# Side-chain swaps in a minibinder against sorting nexin-3

Target, sorting nexin-3: MPPPPKLPSPTPRSPPSLHRPIMQAMPYARQQSFDEIYGPPENFLEIEVRNPRTHGIGRSMYTDYEILCRTNIPAFKLRQSSVRRRYSDFEYFRDILERESARVTIPPLPGKVFTNRFSDDVIEGRRAGLEKFLKIVVGHPLLQTGSKVLAAFVQDPSWNRHAW

Starting binder: MSEEVERFLERALEALERLPESDEEFARSLRRRFMRLFLRYGPSDRRLELLDRFWPAYVRFYFRRDERERERDD

Predicted starting complex, target first:
Amino acid sequence: MPPPPKLPSPTPRSPPSLHRPIMQAMPYARQQSFDEIYGPPENFLEIEVRNPRTHGIGRSMYTDYEILCRTNIPAFKLRQSSVRRRYSDFEYFRDILERESARVTIPPLPGKVFTNRFSDDVIEGRRAGLEKFLKIVVGHPLLQTGSKVLAAFVQDPSWNRHAW
Amino acid sequence: MSEEVERFLERALEALERLPESDEEFARSLRRRFMRLFLRYGPSDRRLELLDRFWPAYVRFYFRRDERERERDD
Repeated sequence: MPPPPKLPSPTPRSPPSLHRPIMQAMPYARQQSFDEIYGPPENFLEIEVRNPRTHGIGRSMYTDYEILCRTNIPAFKLRQSSVRRRYSDFEYFRDILERESARVTIPPLPGKVFTNRFSDDVIEGRRAGLEKFLKIVVGHPLLQTGSKVLAAFVQDPSWNRHAW
Repeated sequence: MSEEVERFLERALEALERLPESDEEFARSLRRRFMRLFLRYGPSDRRLELLDRFWPAYVRFYFRRDERERERDD
């Protein structure tokens, strides 16, 4: 079986204009029918926040959570992934997302808790609230298809809040 | 065609604004249909305007209970 006949076309000169007709903005589906024949039938993105774990002792104690992500959307590199994030990672992520997506209303995080932060009630309340936050955020069409920080936050185990 | 898409997006916004907060599955269905049409037909000034109105209402739908609980605690 020979390799695919061609490399991608030369670097595009500019992105398509938003004022162009929609039908011209969707030529990939017709020119690259490979995804239509062999790809998944419809975009999906499923998120869970689960498995709280508390690490360290004393002043170094913190709780993180597993983000399980399943998706067929190309902006997300992995079909299934698991990363761990703590509450302060979500705070940095929300701040970055709000800065980069001024057009998009970003939902609130669950409230900050300064005392008893390792109680079961606080840990579970944060788990549920962080899950609700992410499930809503990934549902916005402009974020789902174009937010690099969102894709990295939910899938990249090397996510670095200072690189954004 | 464009008018029919935009009419549906307008009706979805109106339906969401009146939807009881217990009806989360219908809200998700509205959002899925809104997103599918938006991505299929692409952005336009009008469709972006409708998305800009729909999305905050969708966010408010999920946080409406939390707002009431904060007001009750006052």

All structures and binding effects described here are computed predictions, and none has been measured.

## L51F

The starting binder serves as the template. Its L51, in helix 3, packs against target H140, P141 and L142. For the swap to phenylalanine, the predicted verdict is a severely impaired binder. The pose shifts, and F51 touches H140 and P141 but not L142. The rigid ring probably fits this patch less well than a branched leucine.

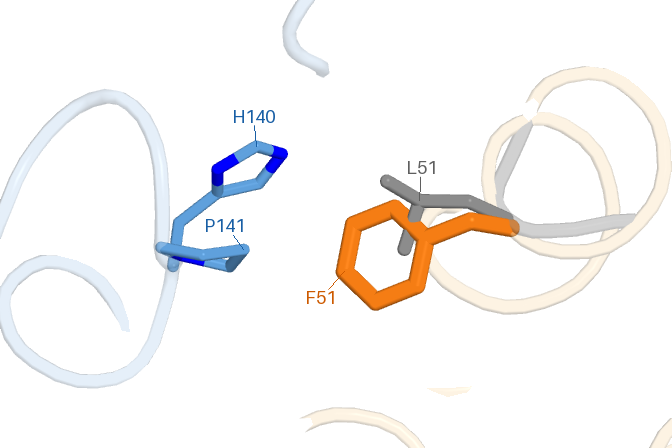
L51F beside target H140 and P141, with the old binder laid onto the new pose; in close-ups the old side chain is gray, the new one orange and target residues blue. The close-ups each come from a single predicted structure, whose polar contacts are dashed; the text counts only contacts that most of the models share.

## L51M

Methionine now replaces the same leucine against target H140, P141 and L142. Relative to the template, L51M is predicted to bind worse. It too loses L142 as the pose shifts, although binder R33 gains a hydrogen bond to the backbone of target Y28 and binder R36 a salt bridge with target E36. Both replacements are hydrophobic, which suggests that leucine's shape matters here.

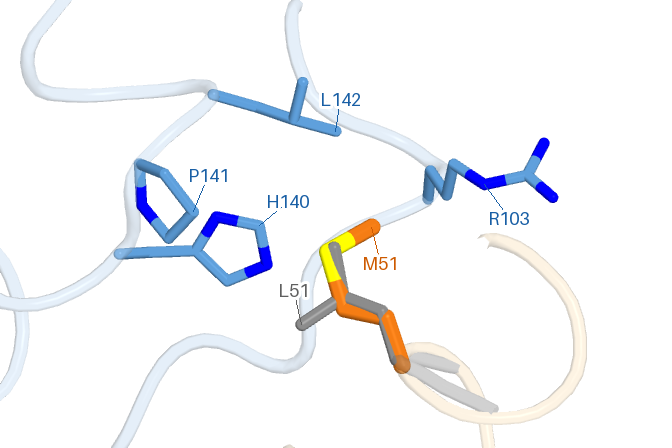
L51M with target R103, H140, P141 and L142, the old binder laid onto the new pose.

## Y58G

Binder Y58, in helix 3, only grazes target I136. In silico, the glycine mutant's predicted affinity falls far below the template's. No reliable bound pose emerges. So light a contact hardly explains the loss, but glycine favors helices poorly and removes a ring that may support the binder's own fold.

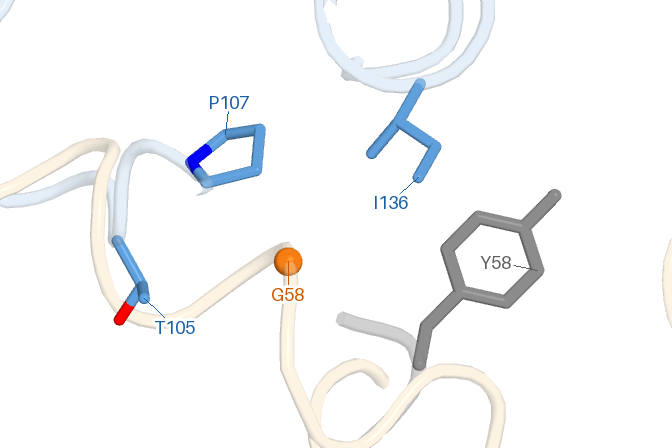
Y58G laid onto the template's pose, with target T105, P107 and I136.

## W55S

Binder W55, in helix 3, lies against target V104, T105, I136, G139 and H140 and hydrogen-bonds to the backbone of T105. With serine installed, the binder is expected to prove far inferior. The mutant has no dependable pose. A small polar side chain presumably cannot replace the broad indole ring, which combines nonpolar surface with a hydrogen-bond donor.

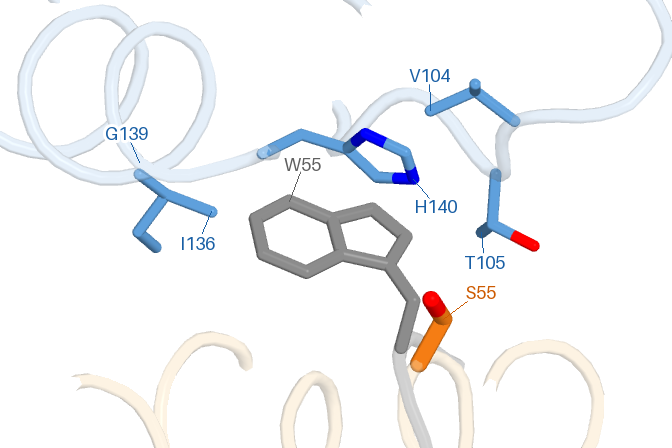
W55S laid onto the template's pose, with target V104, T105, I136, G139 and H140.

## F8R

Binder F8 sits in helix 1 and has no persistent contact with the target. For the arginine mutant, the computed verdict is an improved binder, and F8R becomes the template.

R8 makes no lasting contact either, but the pose shifts. Binder M35 gains target G139, binder L39 moves from target P141 to N43, and binder L48 takes over target L142 from L51. Binder P56 leaves target T105. The benefit seems indirect, perhaps arising from how the helices settle together.

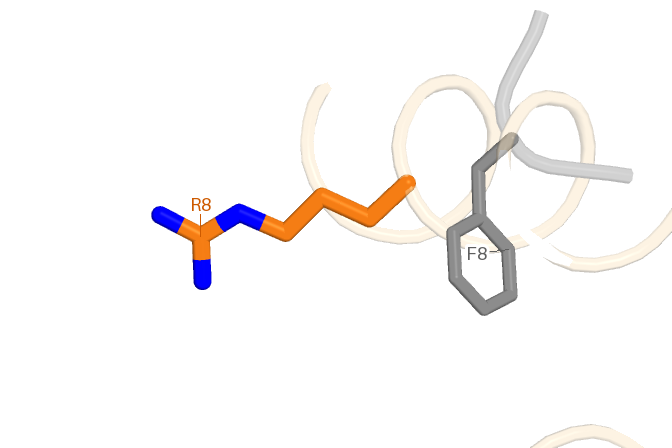
F8R, with no target residue close enough to be drawn.

## F63Q

Binder F63, in helix 3, packs against target P107, P108, K132 and I136. Relative to the template, F63Q is expected to bind much worse. Glutamine retains only P108, and in the shifted pose binder Y62 loses its backbone hydrogen bond to target K132. Proline rings, isoleucine and the stem of a lysine form a largely nonpolar surface, which likely suits an aromatic ring better than an amide.

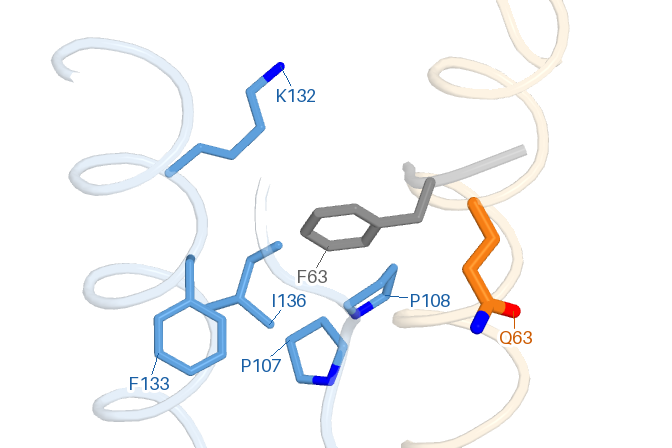
F63Q with target P107, P108, K132, F133 and I136.

## M35A

Binder M35, in helix 2, contacts target G139, P141 and Q144. In silico, the alanine mutant's affinity improves over the template's. The swap is kept, making F8R/M35A the template.

A35 touches only P141. As the pose adjusts, binder L39 returns from target N43 to P141, L51 regains target L142 from L48, and Y62 packs against target K132. A short, helix-favoring side chain may let neighboring residues seat better, outweighing the contacts it gives up.

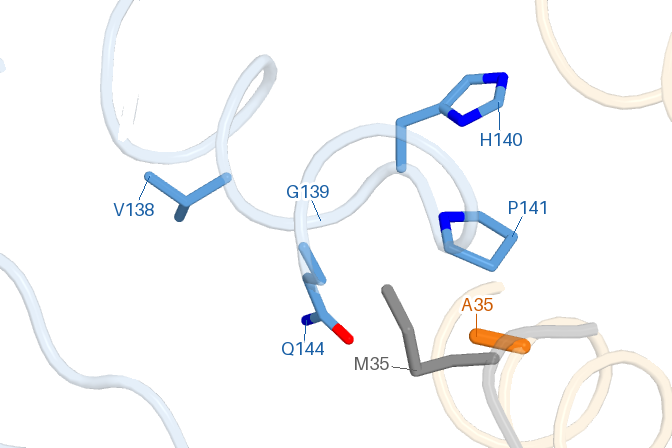
M35A with target V138, G139, H140, P141 and Q144.

## R65H

Binder R65, late in helix 3, has no stable contact with the target. With histidine installed, the binder is predicted to be roughly equivalent, and the template keeps arginine. The pose shifts, but H65 also stays clear of the target, so the interface appears to depend little on this side chain.

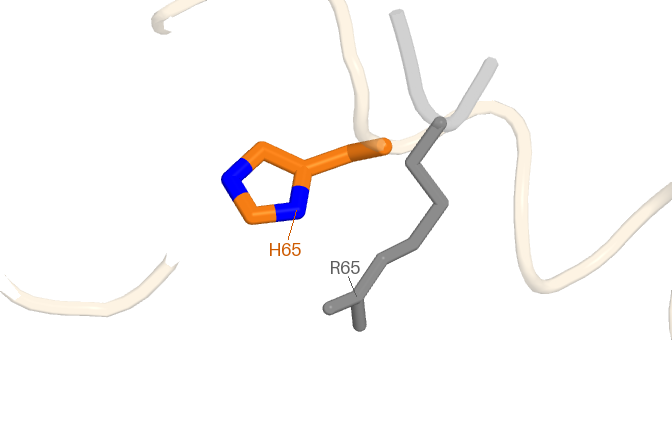
R65H, with no target residue near enough to be shown.

## R33I

Binder R33, in helix 2, forms no lasting target contact in the template. For the isoleucine mutant, the modelled verdict is a greatly impaired binder. I33 and binder R8 both meet target F34, and binder L48 reaches target L142. However, binder A35 and L39 lose target P141, and L39 also loses target T145. The new hydrophobic side chain may draw helix 2 toward a competing patch.

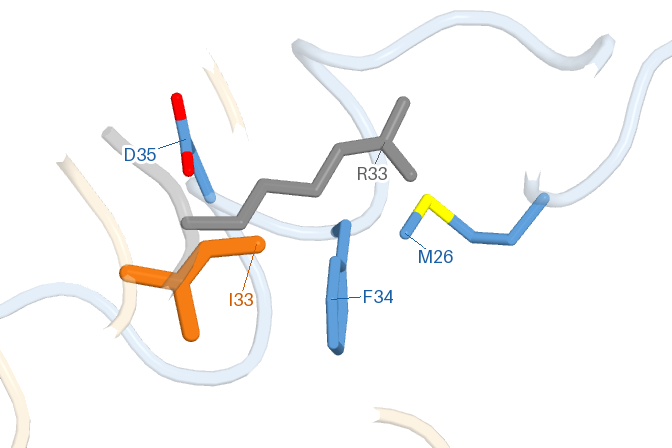
R33I with target M26, F34 and D35, the old binder laid onto the new pose.

## W55Y

Tyrosine replaces binder W55, which spans target V104, T105, I136, G139 and H140 and hydrogen-bonds to the T105 backbone. Relative to the template, W55Y is predicted to bind far worse. As with serine, no convincing pose is found. Tyrosine is aromatic and can donate a hydrogen bond, but its smaller ring and differently placed donor apparently cannot stand in for the indole.

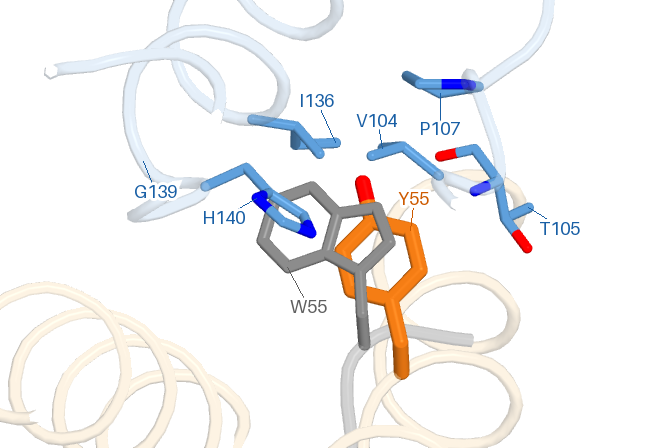
W55Y laid onto the template's pose, with target V104, T105, P107, I136, G139 and H140.

## D23R

Binder D23 lies in the loop before helix 2, without a regular partner on the target. In silico, the arginine mutant's affinity declines relative to the template's. R23 finds no steady partner either, yet the pose shifts, parting binder A35 and L39 from target P141, and L39 from target T145. Aspartate often stabilizes the start of a helix, so reversing its charge may unsettle helix 2.

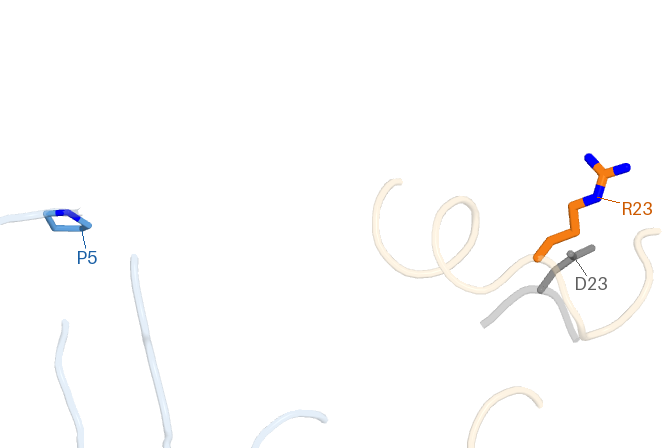
D23R with target P5.

## Y62F

Binder Y62, in helix 3, packs against target K132 and I136, and its backbone hydrogen-bonds to K132. With phenylalanine installed, the binder is expected to be about equivalent, so the template is unchanged.

F62 keeps the hydrogen bond and I136 but no longer packs against K132. Binder R31 gains a hydrogen bond to the backbone of target G139, Y58 gains target I136 and L48 gains target L142, while A35 and L39 lose their hold on the target's P141 region. These changes may cancel, and the tyrosine hydroxyl seems dispensable.

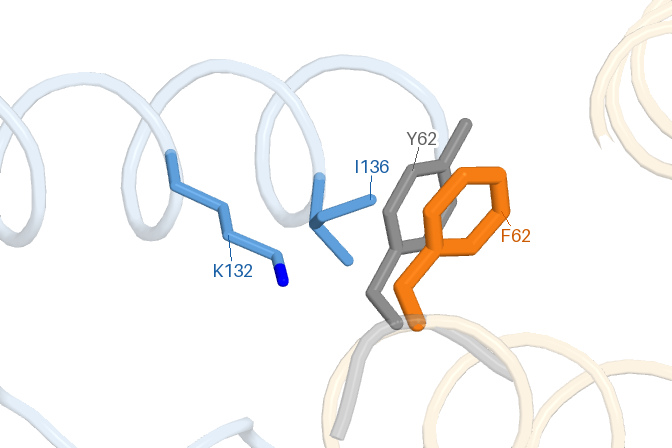
Y62F with target K132 and I136.

## L48P

Binder L48, early in helix 3, rests against target R103. For the proline mutant, the predicted verdict is a badly impaired binder. P48 holds no contact with the target, and binder D52 also stops packing against R103. Proline lacks both leucine's reach and a backbone NH, so it may distort the helix as well as removing a contact.

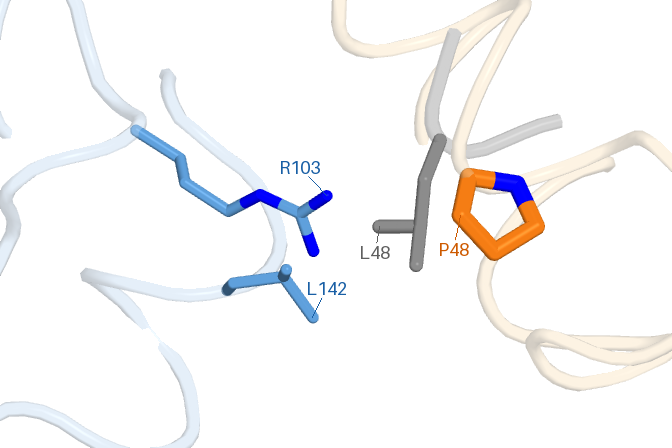
L48P with target R103 and L142.

## P56Y

In the template, binder P56 in helix 3 touches target T105. Relative to that design, P56Y is expected to bind worse. Y56 packs against target T105 and I136 and hydrogen-bonds to the T105 backbone, but the binder adopts a different pose. Both target residues are partners of binder W55 in the template, so the bulky ring may gain its contacts at the expense of a better arrangement.

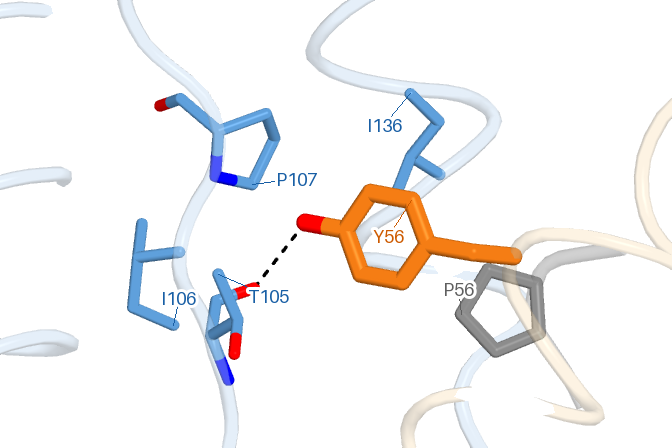
P56Y with target T105, I106, P107 and I136, the old binder laid onto the new pose.

## W55L

Leucine now takes the place of binder W55 against target V104, T105, I136, G139 and H140. In silico, the mutant's affinity drops steeply from the template's. Again, no trustworthy pose results. Leucine is hydrophobic but smaller, and its side chain cannot hydrogen-bond to T105. Together with serine and tyrosine, it suggests that this site needs tryptophan's particular size and geometry.

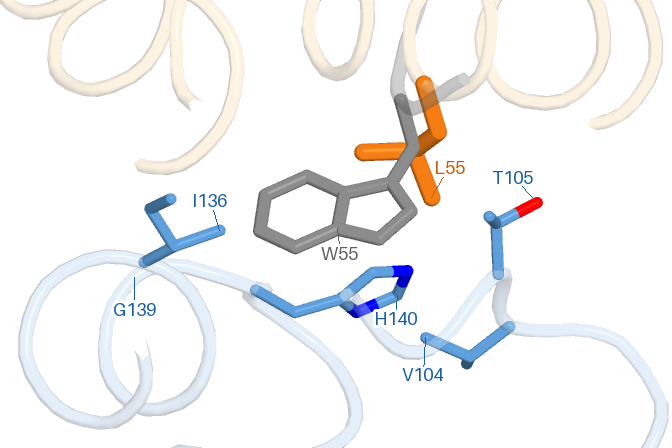
W55L laid onto the template's pose, with target V104, T105, I136, G139 and H140.

## E25W

Binder E25, in helix 2, has no sustained contact with the target. With tryptophan installed, the binder is predicted to be essentially equivalent, and the swap is not carried forward. The pose shifts, but W25 engages nothing on the target. A large aromatic ring appears to add little where it has no surface to cover.

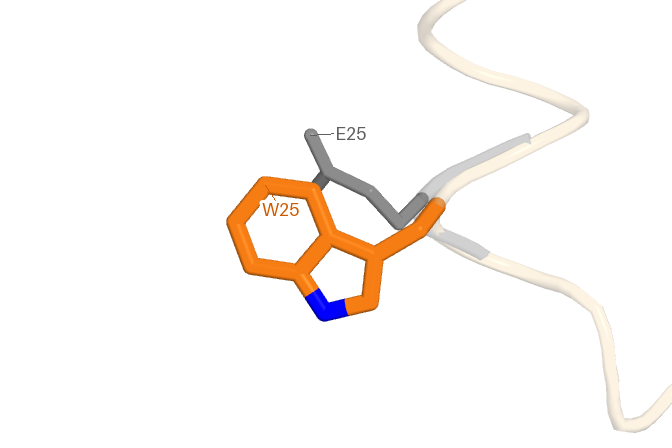
E25W, the old binder laid onto the new pose, with no target residue close enough to be drawn.

## Y62W

Tryptophan replaces binder Y62, which packs against target K132 and I136 and hydrogen-bonds to K132 through its backbone. The computed verdict is an improved binder, and the swap joins the template.

W62 preserves all these interactions. The pose shifts, binder R31 hydrogen-bonds to the backbone of target G139, and binder Y58 settles against target I136. Y62F makes those two gains as well, so they alone are unlikely to explain the improvement. The larger indole may help by retaining the packing on K132 while helix 2 stays seated on target P141.

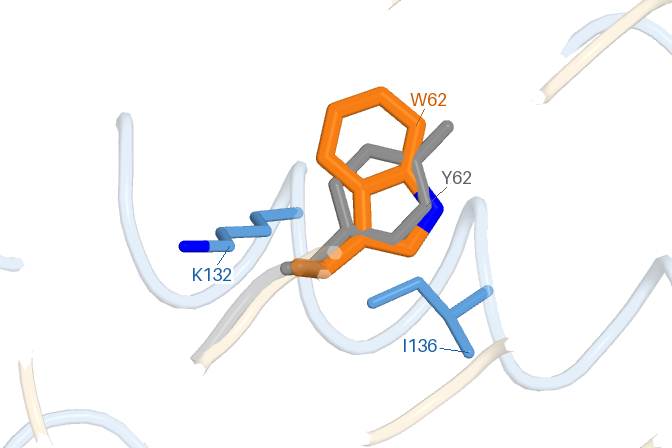
Y62W with target K132 and I136.

## F8R/M35A/Y62W

The best design carries F8R/M35A/Y62W. It is predicted to bind far better than the starting binder, and its interface is modelled with confidence.

Final binder: MSEEVERRLERALEALERLPESDEEFARSLRRRFARLFLRYGPSDRRLELLDRFWPAYVRFWFRRDERERERDD

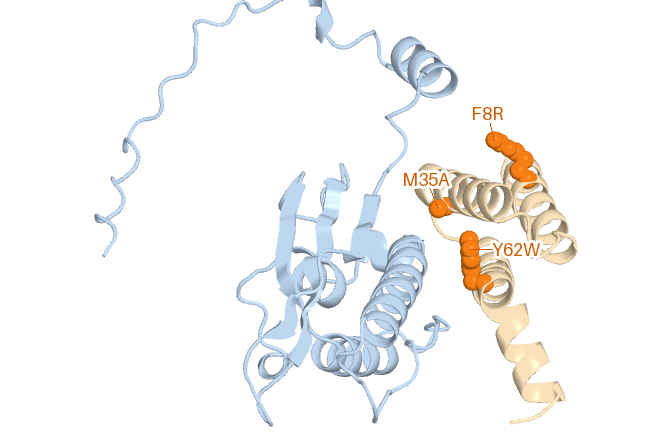
The whole final complex, with the target pale blue, the binder pale orange and the side chains at positions 8, 35 and 62 as orange spheres.

## What the target wants from a binder

The predictions favor a mostly nonpolar face on binder helix 3, centered on W55. Its indole covers target V104, T105, I136, G139 and H140 and hydrogen-bonds to the T105 backbone, and none of the replacements tried yields a reliable pose. On one side, binder F63 supplies a ring for target P107, P108, K132 and I136, supported by Y58 and V59. Position 62 accepts aromatic residues against target K132 and I136, with tryptophan favored. On the other side, leucine is preferred at 51 against target H140, P141 and L142. Binder L48 packs against target R103, which also forms a salt bridge with binder D52.

Binder helix 2 gathers A35, F38 and L39 around target P141, while R31 hydrogen-bonds to the target's G139 backbone. Alanine is favored over methionine at 35. Outside the interface, arginine is favored over phenylalanine at binder position 8, and the swaps at 25 and 65 make little predicted difference.

The predictions argue against replacing W55, making position 63 polar, or putting glycine at 58 or proline at 48. They also disfavor tyrosine at 56, isoleucine at 33 and arginine at 23. New contacts appear to be worth little when they displace the binder from the surface running from target T105 and I136 to P141.